# A minibinder for a bacterial AraC family ligand-binding domain

The target is a bacterial AraC family ligand binding domain-containing protein.

Target sequence: MAYAANKKSKYVYTIEDIPLVPLTETSSTRFVAADGALLSFIQNPPGAVFPMHSHDAVQILIILEGSEEHVCGDEKFTMTAGDVCIHPSGMVHGGTTTTGFKGIDVFIPPREDYLELMAKHGLPTKPNE

Starting binder: QVKKLTLEERKEALAFMLGIGFSDNDEDAPEDFIKGFKKYAEEQVKELVEEAAKENPDMTEEEKEELAEELRKIFKKQEKIYLKYLKTGEEIPR

The two are predicted to dock like this:
Amino acid sequence: MAYAANKKSKYVYTIEDIPLVPLTETSSTRFVAADGALLSFIQNPPGAVFPMHSHDAVQILIILEGSEEHVCGDEKFTMTAGDVCIHPSGMVHGGTTTTGFKGIDVFIPPREDYLELMAKHGLPTKPNE
Amino acid sequence: QVKKLTLEERKEALAFMLGIGFSDNDEDAPEDFIKGFKKYAEEQVKELVEEAAKENPDMTEEEKEELAEELRKIFKKQEKIYLKYLKTGEEIPR
């Protein structure tokens, strides 16, 4: 709705104009559905937590700013700006940030639970219109 | 499809991620978590205040205490979320 009115082109998304959707008590995101993939533009405040879980979708996590203590499978590591982590299908993962971070998640294929959440918030689940 | 971890898997995850020591008795798990998380949080607050002081040598003791209190509030929020996750396995949208 509002973000569609502000678009310079049906092909172009301006992240700051995409509505925020709450994910957890400490995290919100901005979603864009593309055919075959779902993008989630994350801005996690200090103290955000994503406890360990798994899902069938492959997930690519890209850190743009800040840092996150991250776990993937049986390894844990700090992710900082420029780092990319790939969660294979079914891989258990999670993270916590004390100081906050910004990043991008790409889900392949789109997570159905996130598509349902987008629909509940009146967001288009197909790209470019 | 999101798959929910079992209680044992969640205990293992929290032990690995945060250093929480769980007994073999599942009924103790919430108390074990609360105890372990308080220790984790105290260590993190201390480390983060020390790092901030190194980067800002002019920090007063009052400013250090204010930062510590802000951090404790952050960790208190994290405690609630992790405790709910331990008990239910929910609140995990990623």

All structures and binding effects described here are inferred by computation, not observed in experiments.

## The N-terminal loop and helices 1 and 3

The first candidate has glutamine in place of Met17, in binder helix 1, and is a better predicted binder than the start. Methionine lies against the target's Val71, Gly95 and Thr96, whereas glutamine keeps only Val71. Nearby, binder Gln78 shifts a backbone hydrogen bond from target Gly47 to Thr97. These contacts do not clearly explain the gain. This design becomes the template for further mutations.

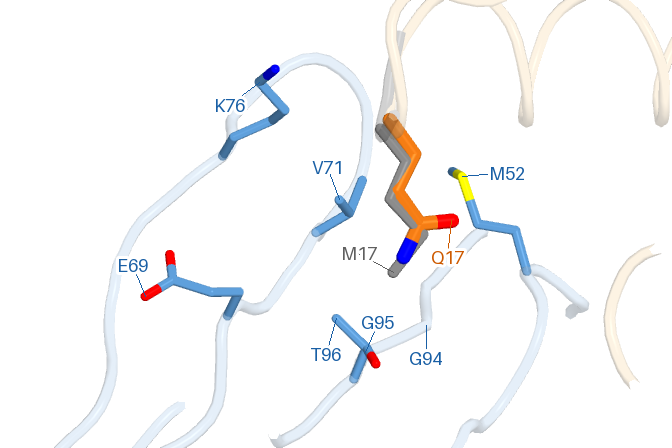
Glutamine (orange) in place of Met17 (gray), with target residues including Val71, Gly95 and Thr96 in blue. Dashes in these pictures mark polar contacts in a single prediction; the description keeps to bonds found in a majority of the models.

Valine in place of Leu5, in the N-terminal loop, underperforms in silico. Leucine rests on target Met52, which a shorter side chain might struggle to reach. However, the mutant complex cannot be modelled reliably, so this explanation is tentative. Leu5 stays.

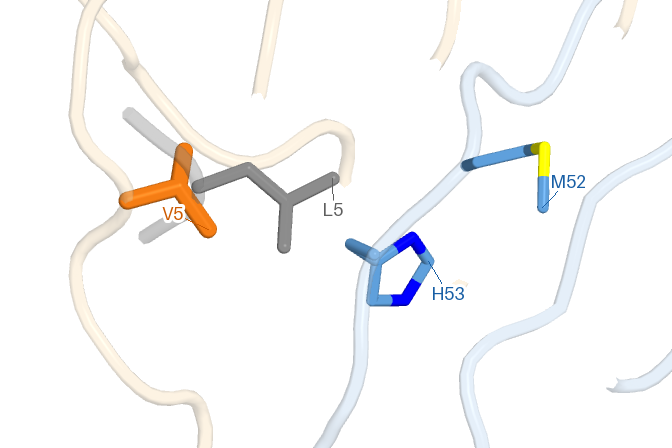
Valine in place of Leu5, beside target Met52 and His53.

Lysine in place of Gln78, in helix 3, brings a large predicted gain. Glutamine already touches target Gly47 and Val49 and hydrogen-bonds to Thr96 and the Thr97 backbone. Lysine preserves all this, lies along Thr96 and Thr98, and adds a hydrogen bond to Thr98. Its long hydrocarbon stem and terminal amine seem well matched to a surface offering both methyl and hydroxyl groups. Lys78 joins the template.

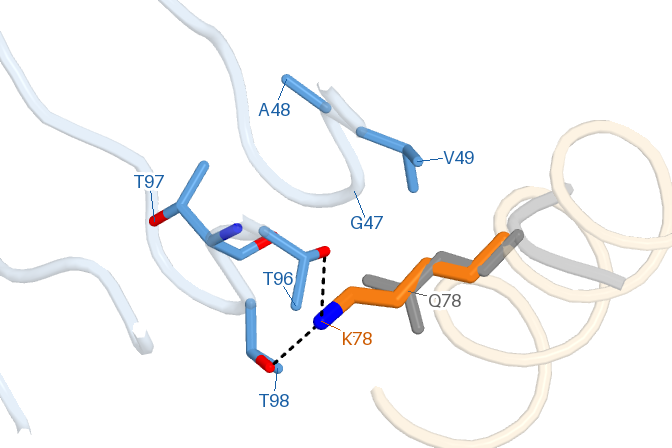
Lysine in place of Gln78, near target Gly47, Val49, Thr96, Thr97 and Thr98.

Tyrosine in place of Phe16, combined with methionine in place of Phe75, is predicted to impair binding. Phe16 covers the target's Val71, Asp74, Glu75 and Lys76. Tyrosine gains hydrogen bonds to the Asp74 and Glu75 backbone but stops nestling against Glu75. In helix 3, methionine meets target Thr98 as phenylalanine does. Either mutation could be responsible, and neither is kept.

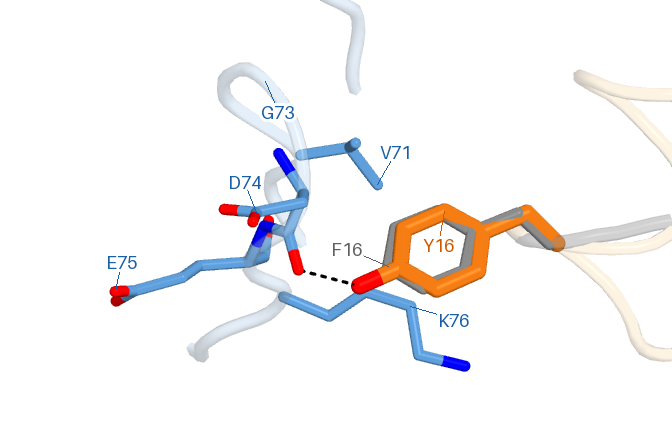
Tyrosine in place of Phe16, beside target Val71, Asp74, Glu75 and Lys76.

With histidine in place of Leu71 and glutamate in place of Lys78, the next candidate is a far poorer predicted binder. The binder shifts on the target. Position 71 moves from grazing target Thr98 to touching Pro46, and Glu78 abandons the lysine's whole network for Thr26. Binder Leu5 and Phe16 also lose contacts. Glutamate cannot donate hydrogen bonds as lysine does, a plausible cause, though histidine may contribute. The template is unchanged.

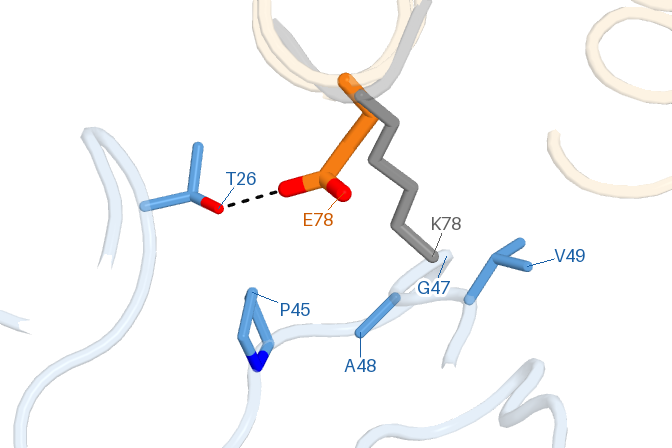
Glutamate in place of Lys78, near target Thr26, Gly47 and Val49, with the old binder overlaid on the new pose.

## The C-terminal tail

Glycine in place of Glu91, together with tyrosine in place of Pro93, is predicted to improve binding. Glu91 gives up its contact with target His53. Where proline only brushes target Leu23, tyrosine lies against Pro51 and His53 and forms a backbone hydrogen bond to Arg111. Binder Arg94 also settles against target Ile42 and Phe50, its backbone bonding to His53. Better seating of the whole tail probably explains the gain, and both mutations carry forward.

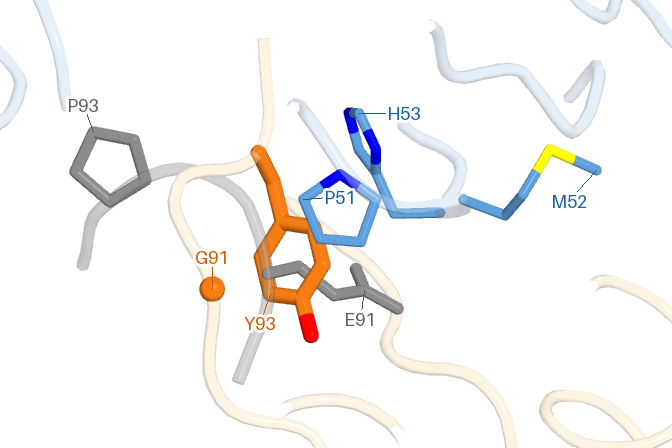
Tyrosine in place of Pro93 and glycine in place of Glu91, near target Pro51, Met52 and His53, with the old binder overlaid on the new pose.

Valine in place of Arg94 is predicted to be neutral. Arginine forms salt bridges with target Glu68 and Asp105. Valine loses these but retains the contacts with Ile42 and Phe50 and the backbone hydrogen bonds to His53 and His93. The charge therefore seems dispensable, perhaps because pairing charges barely repays the cost of removing their water. The template keeps arginine.

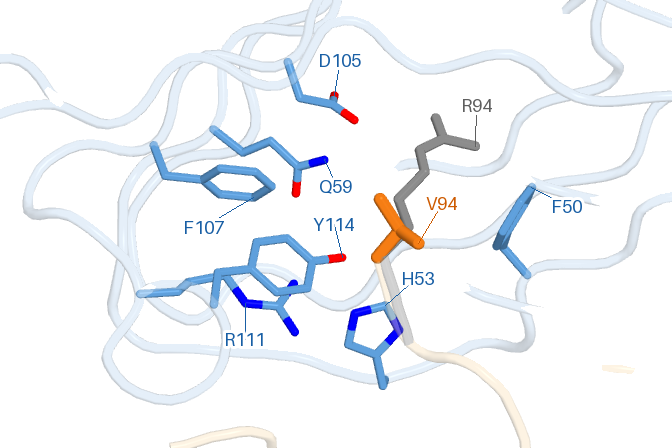
Valine in place of Arg94, near target Phe50, His53 and Asp105.

Leucine in place of Ile92 and lysine in place of Arg94 together give a predicted loss. Position 92 leaves target Leu23, Thr24 and Phe50 for Pro51 and His53, and binder Tyr93 loses its hold there. Lys94 leaves the arginine's site, bonds backbone to backbone with target Leu23, and sits near the like-charged target Lys120. Even conservative mutations can apparently unseat a flexible tail. Both are dropped.

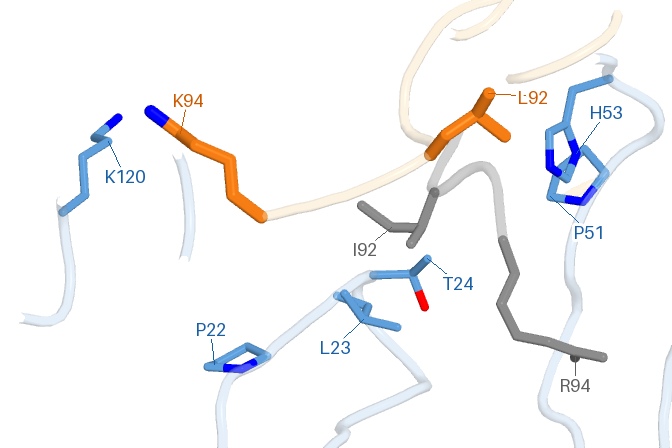
Lysine in place of Arg94 and leucine in place of Ile92, near target Leu23, Pro51, His53 and Lys120, with the old binder overlaid on the new pose.

A candidate with valine in place of Ile74 and proline in place of Ile92 outperforms the template in silico. In helix 3, valine preserves the contacts with target Pro46 and Thr98. Proline keeps target Thr24 and Phe50 but releases Leu23, while binder Tyr93 loses its bond to target Arg111. The contacts offer no clear reason for the gain; proline may stiffen the tail in a useful shape. Both mutations enter the template.

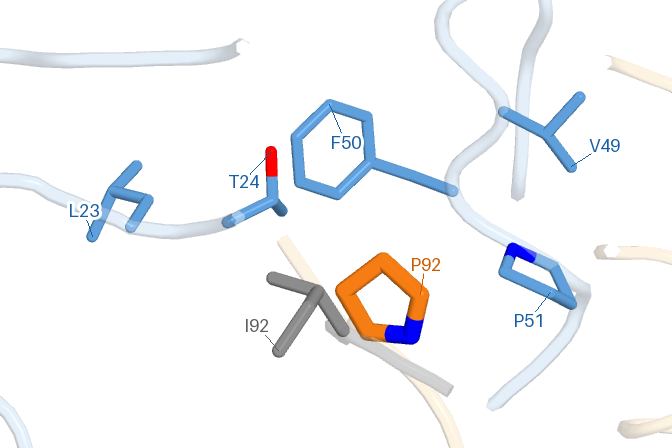
Proline in place of Ile92, beside target Leu23, Thr24 and Phe50.

Phenylalanine in place of Val74, paired with tyrosine in place of Pro92, is predicted to be deleterious. Phe74 touches target Pro46 but loses Thr98. Tyr92 adds target Leu23 and Ser27 to the proline's partners, and the Tyr93 bond to target Arg111 returns. Poor fit at 74 or lost rigidity at 92 could outweigh these additions. Val74 and Pro92 remain.

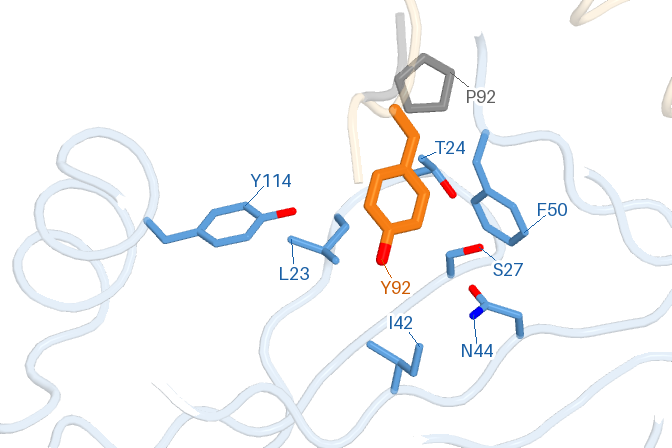
Tyrosine in place of Pro92, near target Leu23, Thr24, Ser27 and Phe50.

## Helix 3 and the two termini

Asparagine in place of Lys3, with leucine in place of Phe75, makes a poorer predicted binder. Position 3 still pairs with target Ser54 through backbone atoms, which both residues supply. Leucine, however, scarcely reaches target Thr98, where phenylalanine sits snugly. That weakened contact is a possible cause, though neither mutation is tested alone. The template stands.

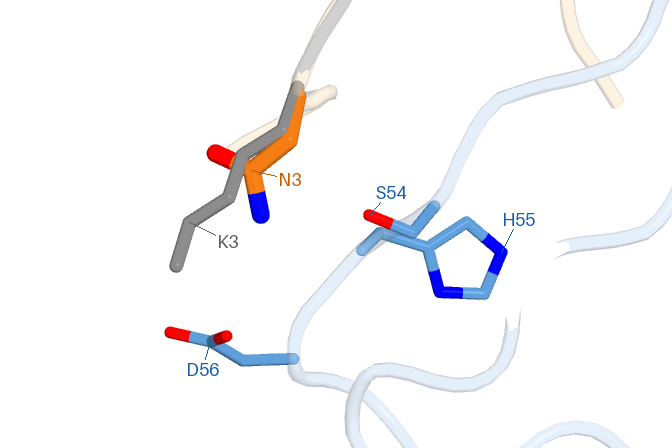
Asparagine in place of Lys3, beside target Ser54, His55 and Asp56.

Tryptophan in place of Tyr85 and asparagine in place of Arg94 leave predicted binding about the same. In helix 3, tryptophan keeps target Pro51 and trades the hydroxyl's hydrogen bond to the Met52 backbone for contact with that residue. Asn94 loses target Ile42 and the salt bridges, but retains Phe50 and the backbone bonds and gains hydrogen bonds to Gln59, Asp105 and Tyr114. These exchanges may balance out, and neither is adopted.

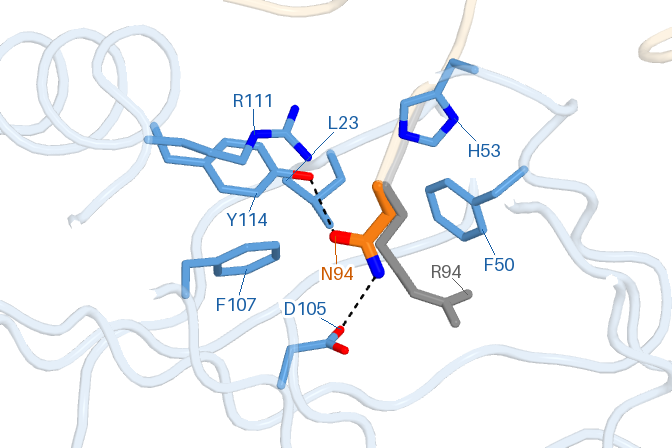
Asparagine in place of Arg94, near target Phe50, His53, Asp105 and Tyr114.

Glutamate in place of Gln1 produces no appreciable predicted change. Both residues merely skim target Ser54, His55 and Asp56, and glutamine's faint contact with Glu112 disappears. This terminus seems too loosely engaged for the added charge to matter. Gln1 stays.

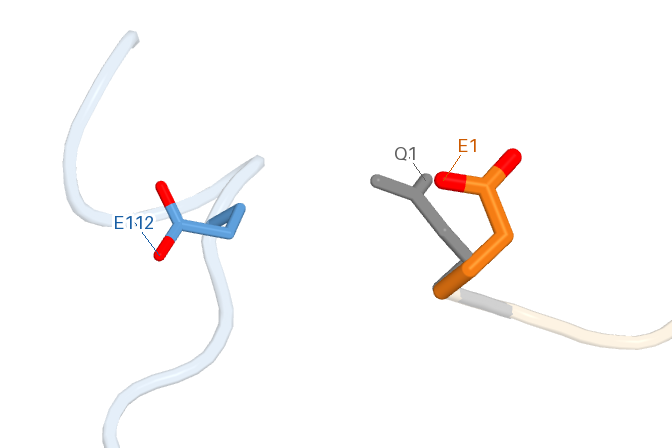
Glutamate in place of Gln1, with target Glu112.

The candidate carrying glutamine in place of Tyr82 and glycine in place of Tyr93 underperforms in silico. Gln82, in helix 3, maintains the contact with target Val49. Glycine has no side chain to lay against target Pro51 and His53, and neighboring binder Pro92 slides from target Phe50 to Pro51. Removal of the ring at 93 is the likelier cause, although it is not isolated. Both tyrosines are retained.

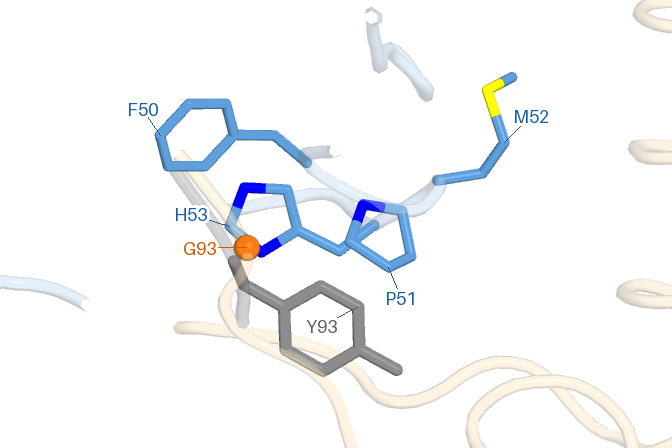
Glycine in place of Tyr93, beside target Phe50, Pro51, Met52 and His53.

Tyrosine in place of Phe75 is neutral in silico. The ring still rests on target Thr98, and the new hydroxyl hydrogen-bonds to it. That bond may simply replace one with water, yielding little overall. The template keeps phenylalanine.

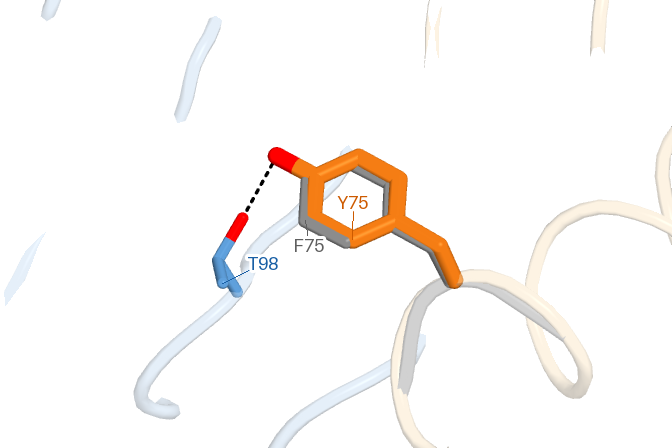
Tyrosine in place of Phe75, beside target Thr98.

Methionine in place of Lys78 results in a predicted loss. It still lies against target Gly47, Val49 and Thr98, but loses contact with Thr96 and the hydrogen bonds to both threonines. Because the side chains are similar in length, this suggests that lysine's amine matters as well as its stem. Lys78 is retained.

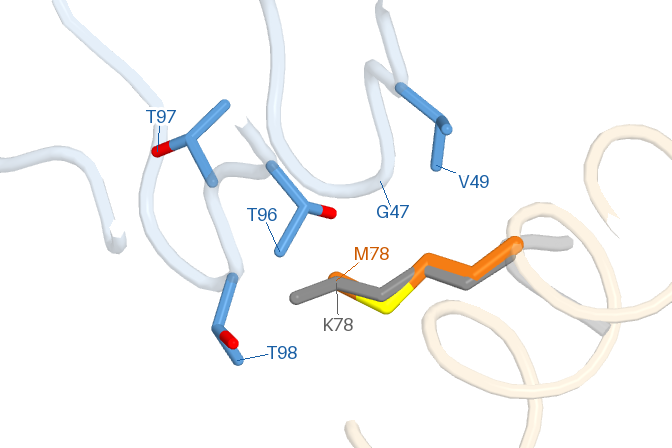
Methionine in place of Lys78, near target Gly47, Val49, Thr96 and Thr98.

## The interface as a whole

The best design combines Gln17, Val74, Lys78, Gly91, Pro92 and Tyr93. It is a far better predicted binder than the start, and its interface is modelled with confidence.

Final binder: QVKKLTLEERKEALAFQLGIGFSDNDEDAPEDFIKGFKKYAEEQVKELVEEAAKENPDMTEEEKEELAEELRKVFKKKEKIYLKYLKTGEGPYR

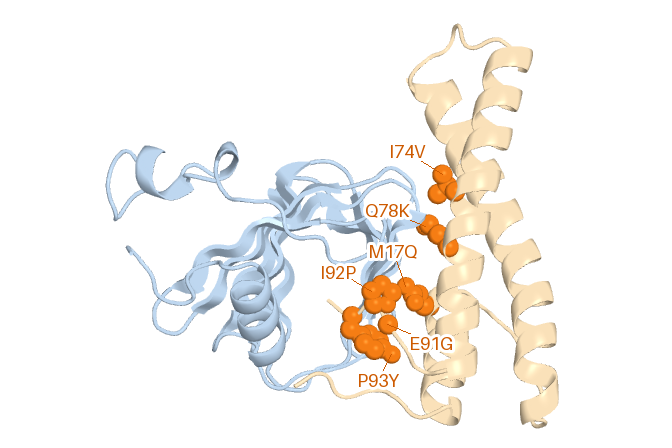
The final complex, with the target pale blue, the binder pale orange and side chains that differ from the start shown as orange spheres.

The predictions most clearly favor lysine at binder position 78, with its stem against target Gly47 and Val49 and its amine bonding to Thr96 and Thr98. Around it, they support a compact hydrophobic residue at 74 and aromatic rings at 75 and 85. Toward the N-terminus, they favor leucine at 5 against target Met52 and glutamine over methionine at 17, with phenylalanine retained at 16 over target Val71.

In the tail, the favored arrangement is glycine at 91, proline at 92 against target Thr24 and Phe50, and tyrosine at 93 against Pro51 and His53. Position 94 appears to accept charged, polar or nonpolar side chains, provided it stays against target Phe50 with its backbone bonded to His53 and His93.

The predictions argue against shortening Leu5, removing the amine at 78 or displacing the tail. Paired mutations suggest, less firmly, avoiding bulky rings at 74 and 92 and keeping those at 75 and 93. Extra hydrogen bonds or salt bridges alone do not guarantee a predicted gain.